The target is fumarate hydratase.

Target sequence: MKFSESEIQPLWDEVARIIGDGVIQMRHRGEPLSADALIGYLDEQLACATGVQRRIMLGAAINMLKADRRC

Starting binder: EESKEEAKELFKALDNGSPVEMFKAALAYVLYQLEATHDPEVIENNKEWWKFVFEELMEVASPKEKKELEKLAEMGDKEIEEIIEEKKAQ

In silico complex, binder last:
């Protein structure tokens, strides 16, 4: 079993940038700000994304938002 | 230093790497996340993301790379389950 103790900070920075862009877009569109709304927006971006790297990072952002949701 | 270099390697793999290298980097990320958390929802979301990455890479991989990805998926699923089992025992 090989674990890499990689620095995850840069991945979280990129996820934060994606989420931040989503927040800005929702404000620009005049839409309500919520985790569900952000997930929906990012799902739309994912549906149109053509690069594997972008799709993976969009998926990571969606994953973090779902984990952050309160039930 | 090596931790920062590894994060750069993950981004490089996502940018320039083969499907196999991308999947290995994603596995390392997931294993790190699972080691750091006890939240069942976070664990499940990371398992789902791991499967999503596999599916995305299978779409672009050559037949030879697909065989490697399937072997890595089997190995990674086992390692992920072992971590989950360890957390339940604690």
């Amino acid at each position: 079993m090989k674990f890499s103790e990689s620095e995850i900070q840069p991945l979280w920075d990129e996820v934060a940038r994606i989420i931040g862009d989503g927040v800005i877009q929702m404000r620009h569109r005049g839409e309500p700000l919520s985790a569900d709304a952000l997930i929906g927006y990012l799902d739309e971006q994912l549906a149109c994304a053509t690069g594997v790297q972008r799709r993976i990072m969009l998926g990571a952002a969606i994953n973090m938002l779902k984990a952050d949701r309160r039930c | 230093e090596e931790s920062k270099e590894e994060a750069k390697e993950l981004f490089k793999a996502l940018d320039n790497g083969s499907p196999v290298e991308m999947f290995k980097a994603a596995l390392a990320y997931v294993l790190y996340q699972l080691e750091a958390t006890h939240d069942p929802e976070v664990i499940e979301n990371n398992k789902e993301w791991w499967k999503f990455v596999f599916e995305e890479l299978m779409e672009v991989a050559s037949p030879k790379e697909k065989k490697e990805l399937e072997k890595l998926a089997e190995m990674g699923d086992k390692e992920i389950e072992e971590i989950i089992e360890e957390k339940k025992a604690q």

The structures and binding effects described here are model predictions, so experiments might show something different.

## Step 1: F52->Q and E79->D

The starting binder served as the first template, the best design so far. It had no reliable pose on the target, so neither F52 in its third helix nor E79 in its fourth had known contacts. With F52->Q and E79->D, one would expect weaker binding. The variant also lacked a reliable pose, leaving the drop unexplained.

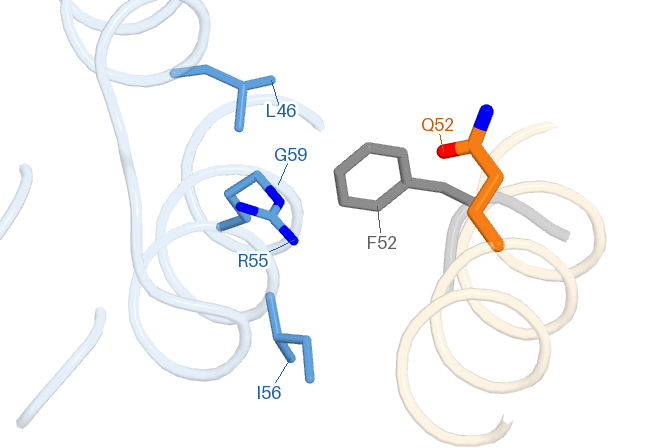
F52->Q near target L46, R55, I56 and G59, with the old side chain gray, the new one orange and target residues blue. These views use one predicted model apiece and draw its polar contacts as dashes; the text goes by what most predictions agree on, which may be fewer bonds.

## Step 2: K4->N and E79->D

Here K4->N removed a positive charge from helix 1 and E79->D shortened an acid, again at positions without known contacts. Predicted affinity held steady, and the pose remained uncertain. This hinted that F52->Q had been the costlier half of step 1.

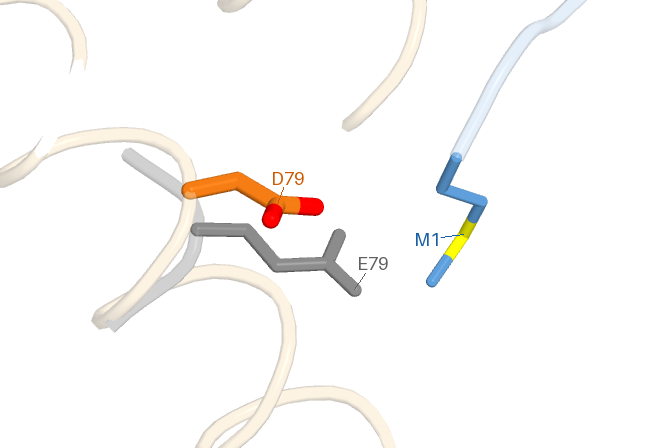
E79->D near target M1.

## Step 3: Y29->L and E79->M

Y29->L in helix 2 and E79->M put aliphatic side chains at two positions with no established partners. The pair looked neutral for predicted binding. L29 rested against target L11, while M79 found no consistent partner.

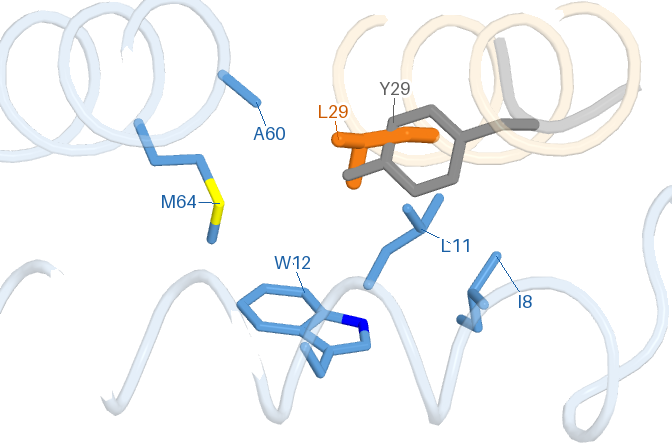
Y29->L among target I8, L11, W12, A60 and M64.

## Step 4: L10->F and N45->Q

L10->F in helix 1 and N45->Q in helix 3 enlarged two residues whose contacts were unknown. The variant was expected to bind about as tightly as the template. F10 lay against target P10 and Q45 against target K66, apparently to little net benefit.

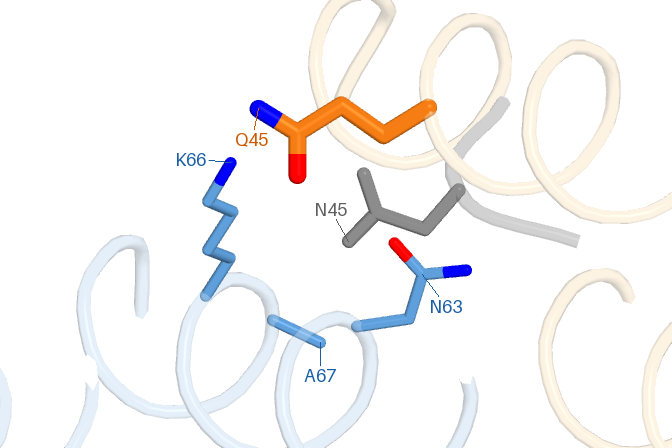
N45->Q beside target N63, K66 and A67.

## Step 5: K4->D and E41->A

K4->D reversed a charge and E41->A removed one in helix 3, with no template pose to locate either against the target. Modelled affinity stayed about level. Neither new residue made a lasting target contact.

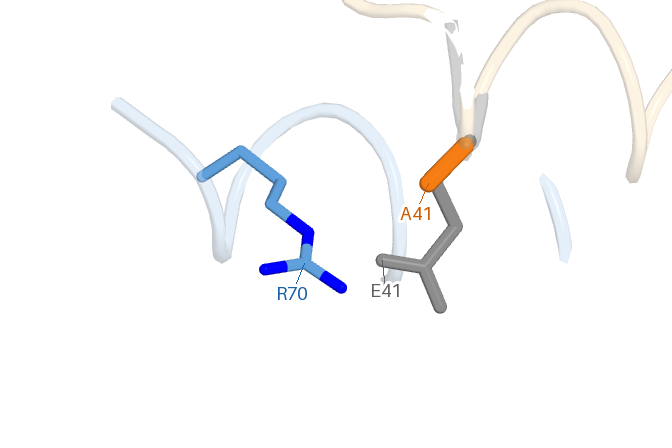
E41->A near target R70, with the old binder laid onto the new pose.

## Step 6: Q33->R and M75->K

Q33->R and M75->K added positive charges to helices 2 and 4, where the old residues had no known partners. The prediction amounted to a neutral change, and still no dependable pose emerged.

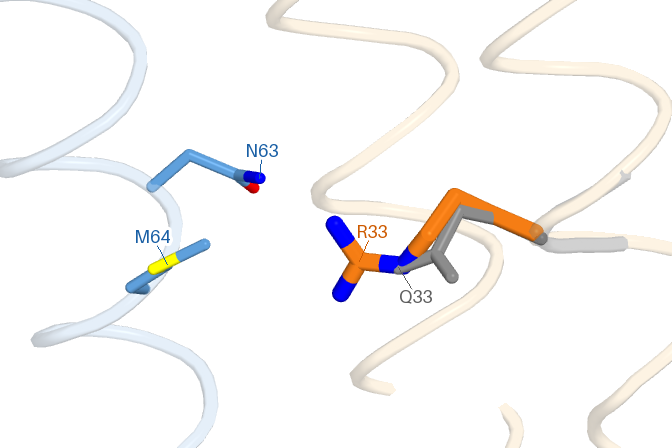
Q33->R near target N63 and M64, with the old binder laid onto the new pose.

## Step 7: E6->I and L57->R

E6->I made a charged position in helix 1 hydrophobic, and L57->R did the reverse in helix 3. Neither had assigned contacts. The variant was predicted to bind more weakly, but without a trustworthy pose the cause stayed unclear.

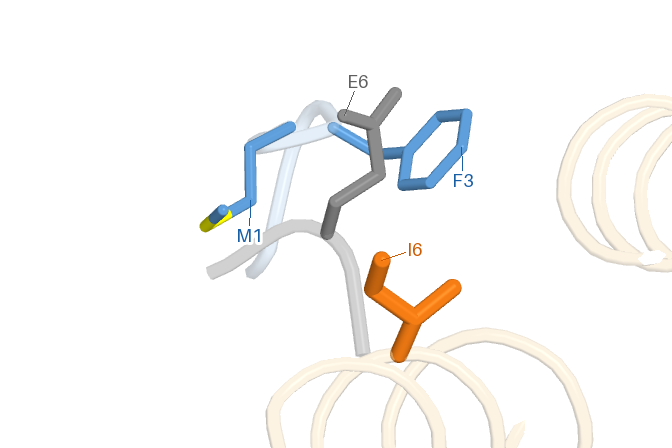
E6->I near target M1 and F3, with the old binder laid onto the new pose.

## Step 8: N45->L and V53->A

N45->L and V53->A changed two helix 3 residues whose partners were unknown. Predicted affinity rose sharply, and this variant became the template.

L45 packed against target N63, K66 and A67, with a backbone hydrogen bond to N63, while A53 touched target I56. Leucine may have suited the alanine and the nonpolar stem of the lysine, and both substitutions favor helix formation. Neither was tested alone, so they shared the credit.

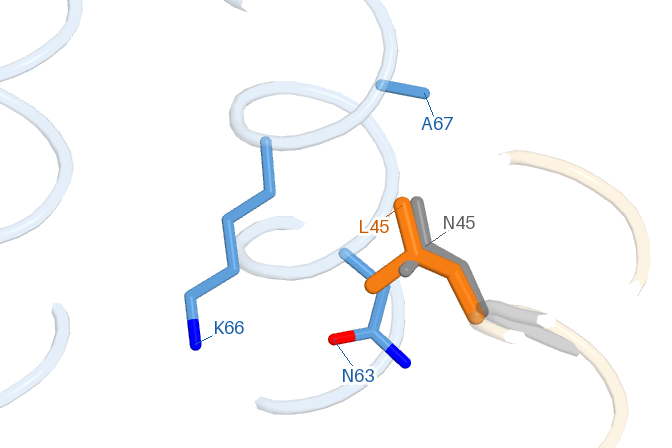
N45->L beside target N63, K66 and A67.

## Step 9: F11->L and Y32->I

F11->L and Y32->I removed two aromatic rings. In the new template, F11 touched target P10, and Y32 spanned target F3, E5, I8 and W12. The pair was a downgrade to predicted binding.

L11 of the binder still reached target P10, but I32 retained only target I8. Reduced coverage of this largely hydrophobic patch was a plausible cause, though the two effects could not be separated.

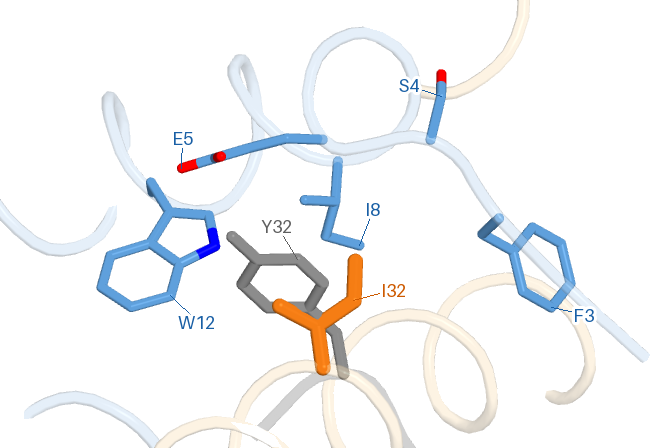
Y32->I among target F3, S4, E5, I8 and W12.

## Step 10: E6->D and W49->F

E6->D shortened an acid lying near the like-charged target E7. W49->F replaced a helix 3 ring that covered target I56, G59 and A60 and hydrogen-bonded to the I56 backbone. One would expect much the same affinity from this variant.

D6 had no stable contact. F49 lost the hydrogen bond but kept the packing and added target N63. Elsewhere, binder Y29 gained hydrogen bonds to target A60 and N63, binder V42 reached target R70, and binder A53 left target I56. These gains and losses may have balanced.

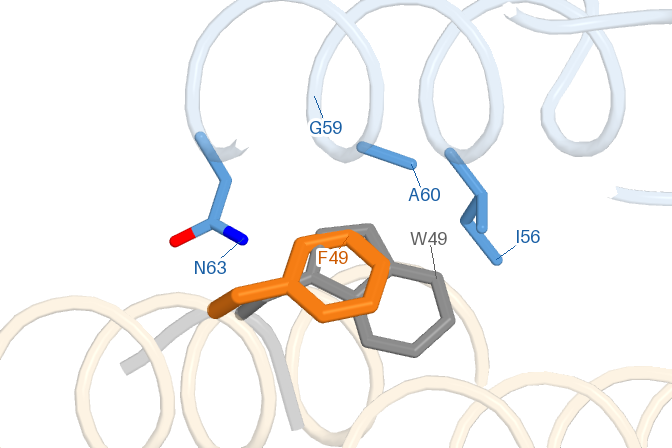
W49->F against target I56, G59, A60 and N63.

## Step 11: S3->Y and M22->L

S3->Y enlarged a helix 1 residue that only grazed target S6, and M22->L replaced a helix 2 residue resting on target Q53 and I56. Computed affinity fell.

Y3 found no regular partner, and L22 kept only target Q53. Methionine's longer, flexible chain may have been needed to reach target I56, although the tyrosine could also have hurt.

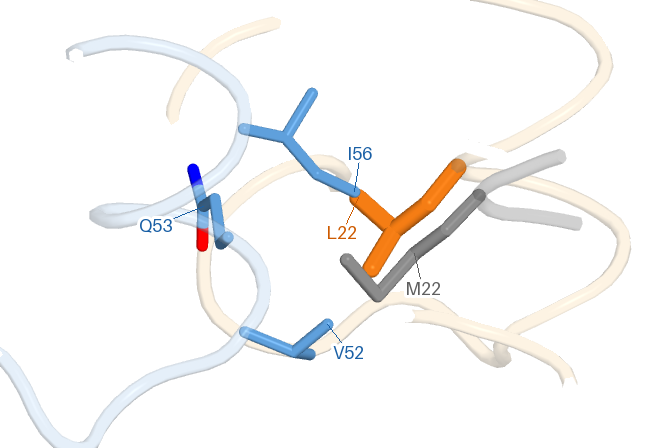
M22->L beside target V52, Q53 and I56.

## Step 12: N46->D and W49->Y

N46->D altered a helix 3 residue with no consistent target contact, while W49->Y revisited the ring over target I56, G59 and A60. Together they were an upgrade to predicted binding, and both entered the template.

D46 hydrogen-bonded to target N63. Y49 packed on target G59, A60 and N63 and kept the bond to the I56 backbone, since tyrosine, like tryptophan, can donate a hydrogen bond. Binder Y29 also bonded to target N63 and the A60 backbone, while binder A53 lost target I56. The richer network around target N63 probably helped, though neither substitution was isolated.

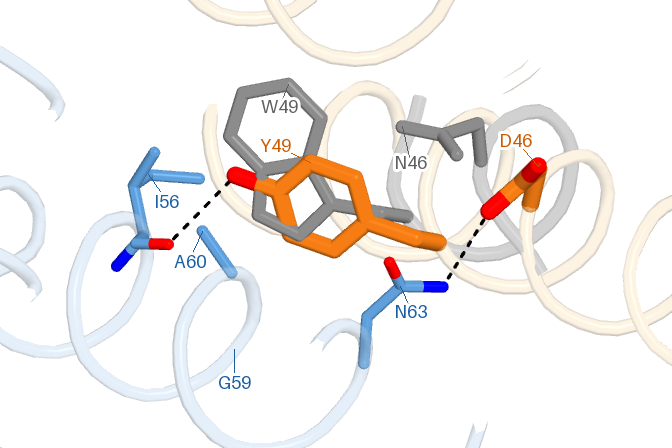
W49->Y and N46->D around target I56, G59, A60 and N63.

## Step 13: A25->V

A25->V added two methyl groups to a helix 2 residue that just brushed target L11. The variant was expected to bind far more tightly, and it became the template.

V25 made only light contact with target L11 and M57, too little to explain such a gain directly. However, binder L10 and F11 now packed on target F3, and binder S3 hydrogen-bonded to target E7. Binder M22 lost target V52, and binder E56 lost packing on target R55 and I56. The valine may have shifted how the helices sat, bringing helix 1 closer to the target's N-terminal region.

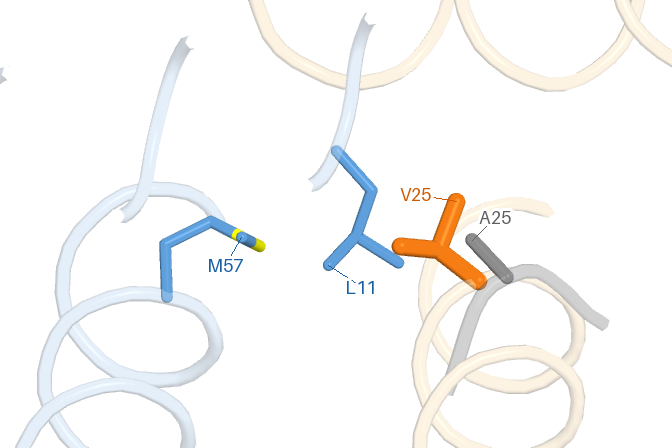
A25->V near target L11 and M57.

## Step 14: Y32->N and F52->W

Y32->N shrank a residue touching target E5, I8 and W12, while F52->W enlarged one touching target L46 and R55. Modelled affinity was about unchanged.

N32 kept target I8 and W12. W52 kept target L46 and exchanged R55 for I56 and G59, and binder K4 gained packing on target E7. A ring at position 32 thus seemed dispensable here, unless the tryptophan masked its loss.

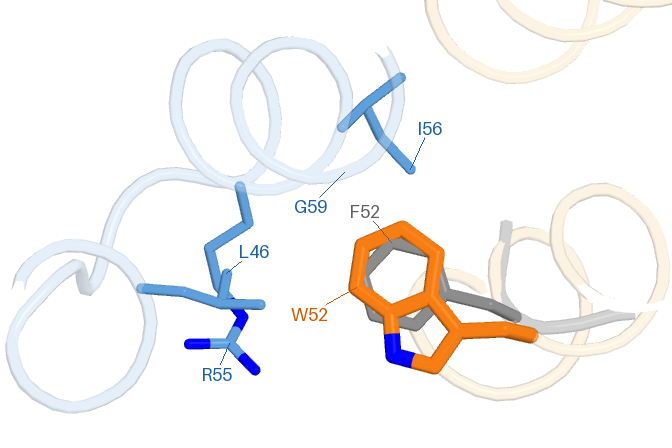
F52->W among target L46, R55, I56 and G59.

## Step 15: Y49->I

Y49->I replaced the ring that covered target G59, A60 and N63 and bonded to the I56 backbone. It was a large downgrade to predicted binding.

I49 touched the same three residues but lost the hydrogen bond. Binder S3 and K4 lost their bonds to target E7, and binder A7 left target F3, although binder D15 gained a backbone bond to target Q53. Phenylalanine had been tolerated without the I56 bond in step 10, so shape probably mattered: a flat ring can lie over glycine and alanine more closely than branched isoleucine.

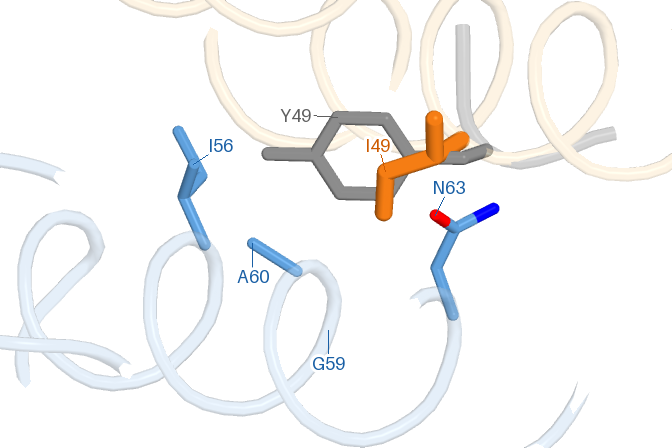
Y49->I against target I56, G59, A60 and N63.

## Step 16: L57->I and E79->D

L57->I reshaped a residue packed against target V52 and I56, and E79->D shortened one bonded to the backbone of target M1. One would expect this variant to bind more weakly.

D79 kept its bond, but I57 lost target V52, and the helix 1 contacts lost in step 15 disappeared again. New contacts with target Q53, R55 and N63 apparently did not compensate. Since E79->D had been tolerated in step 2, a poorer fit at position 57 seemed the likelier cause.

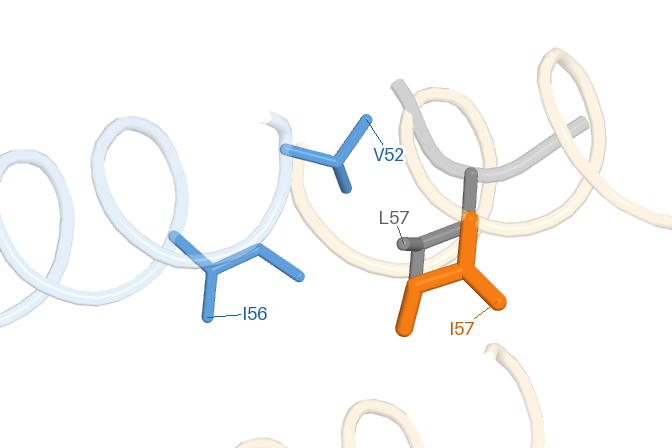
L57->I beside target V52 and I56.

## Step 17: E6->A and E48->N

E6->A trimmed a residue touching target F3, and E48->N neutralized one with no persistent target contact. Predicted affinity held steady. Neither new residue engaged the target consistently, suggesting that these acids contributed little.

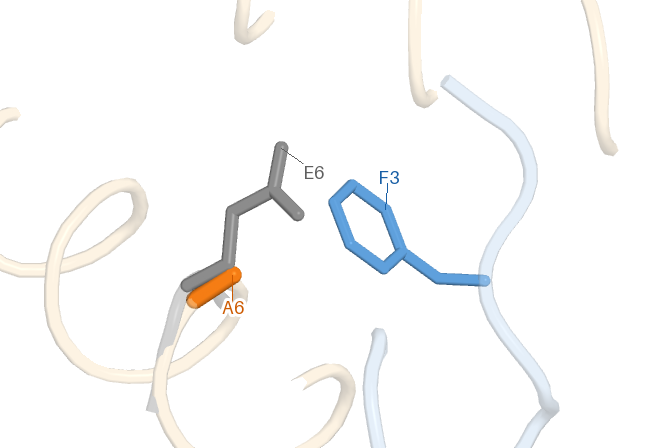
E6->A near target F3.

## Step 18: F52->W and L57->F

F52->W and L57->F enlarged two helix 3 residues, the first touching target L46 and R55, the second target V52 and I56. The pair lowered predicted affinity.

W52 contacted target L46, I56 and G59, and F57 kept both of leucine's partners. Binder K4 gained target E7, but binder M22 lost target I56. With W52 tolerated in step 14, the phenylalanine, or the two rings together, may have crowded this patch.

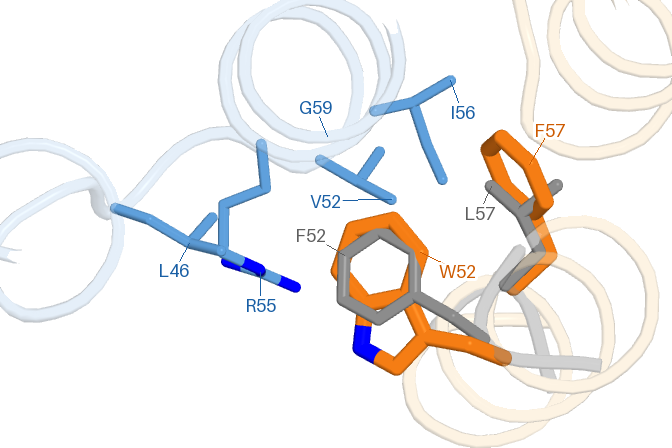
F52->W and L57->F around target L46, V52, R55, I56 and G59.

## What the target wants

The best design came from step 13 and carried A25->V, N45->L, N46->D, W49->Y and V53->A. It had a confidently modelled interface and far stronger predicted binding than the start.

Final binder: EESKEEAKELFKALDNGSPVEMFKVALAYVLYQLEATHDPEVIELDKEYWKFAFEELMEVASPKEKKELEKLAEMGDKEIEEIIEEKKAQ

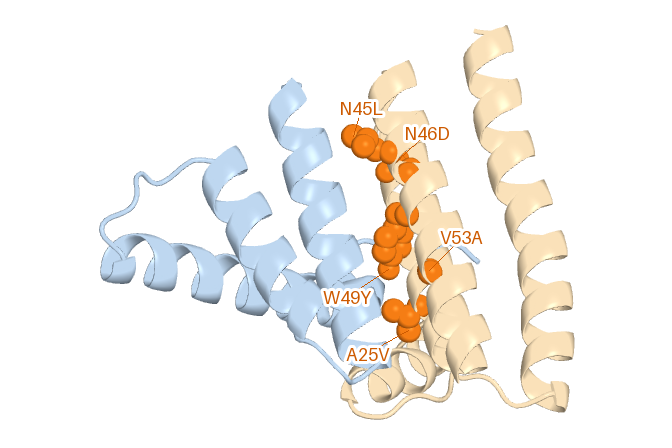
The final complex, with the target pale blue, the binder pale orange and side chains that differ from the start as orange spheres.

The predictions favor an aromatic ring at binder position 49, preferably tyrosine, over target G59 and A60, and valine rather than alanine at position 25. They also favor binder L45 and D46 beside target N63, with alanine at 53, though these arrived in paired substitutions.

Binder F11, Y29 and Y32 covered the hydrophobic surface formed by target F3, I8, P10, L11 and W12, while binder M22, F52 and L57 covered target L46, V52 and I56. Salt bridges joined binder E35, E41 and E56 to target K2, R70 and R55, respectively, but their value was not isolated.

The clearest thing to avoid is isoleucine at position 49. The predictions also lean toward keeping methionine at 22, a ring at 52 and leucine at 57, where every replacement came in a variant with weaker modelled binding.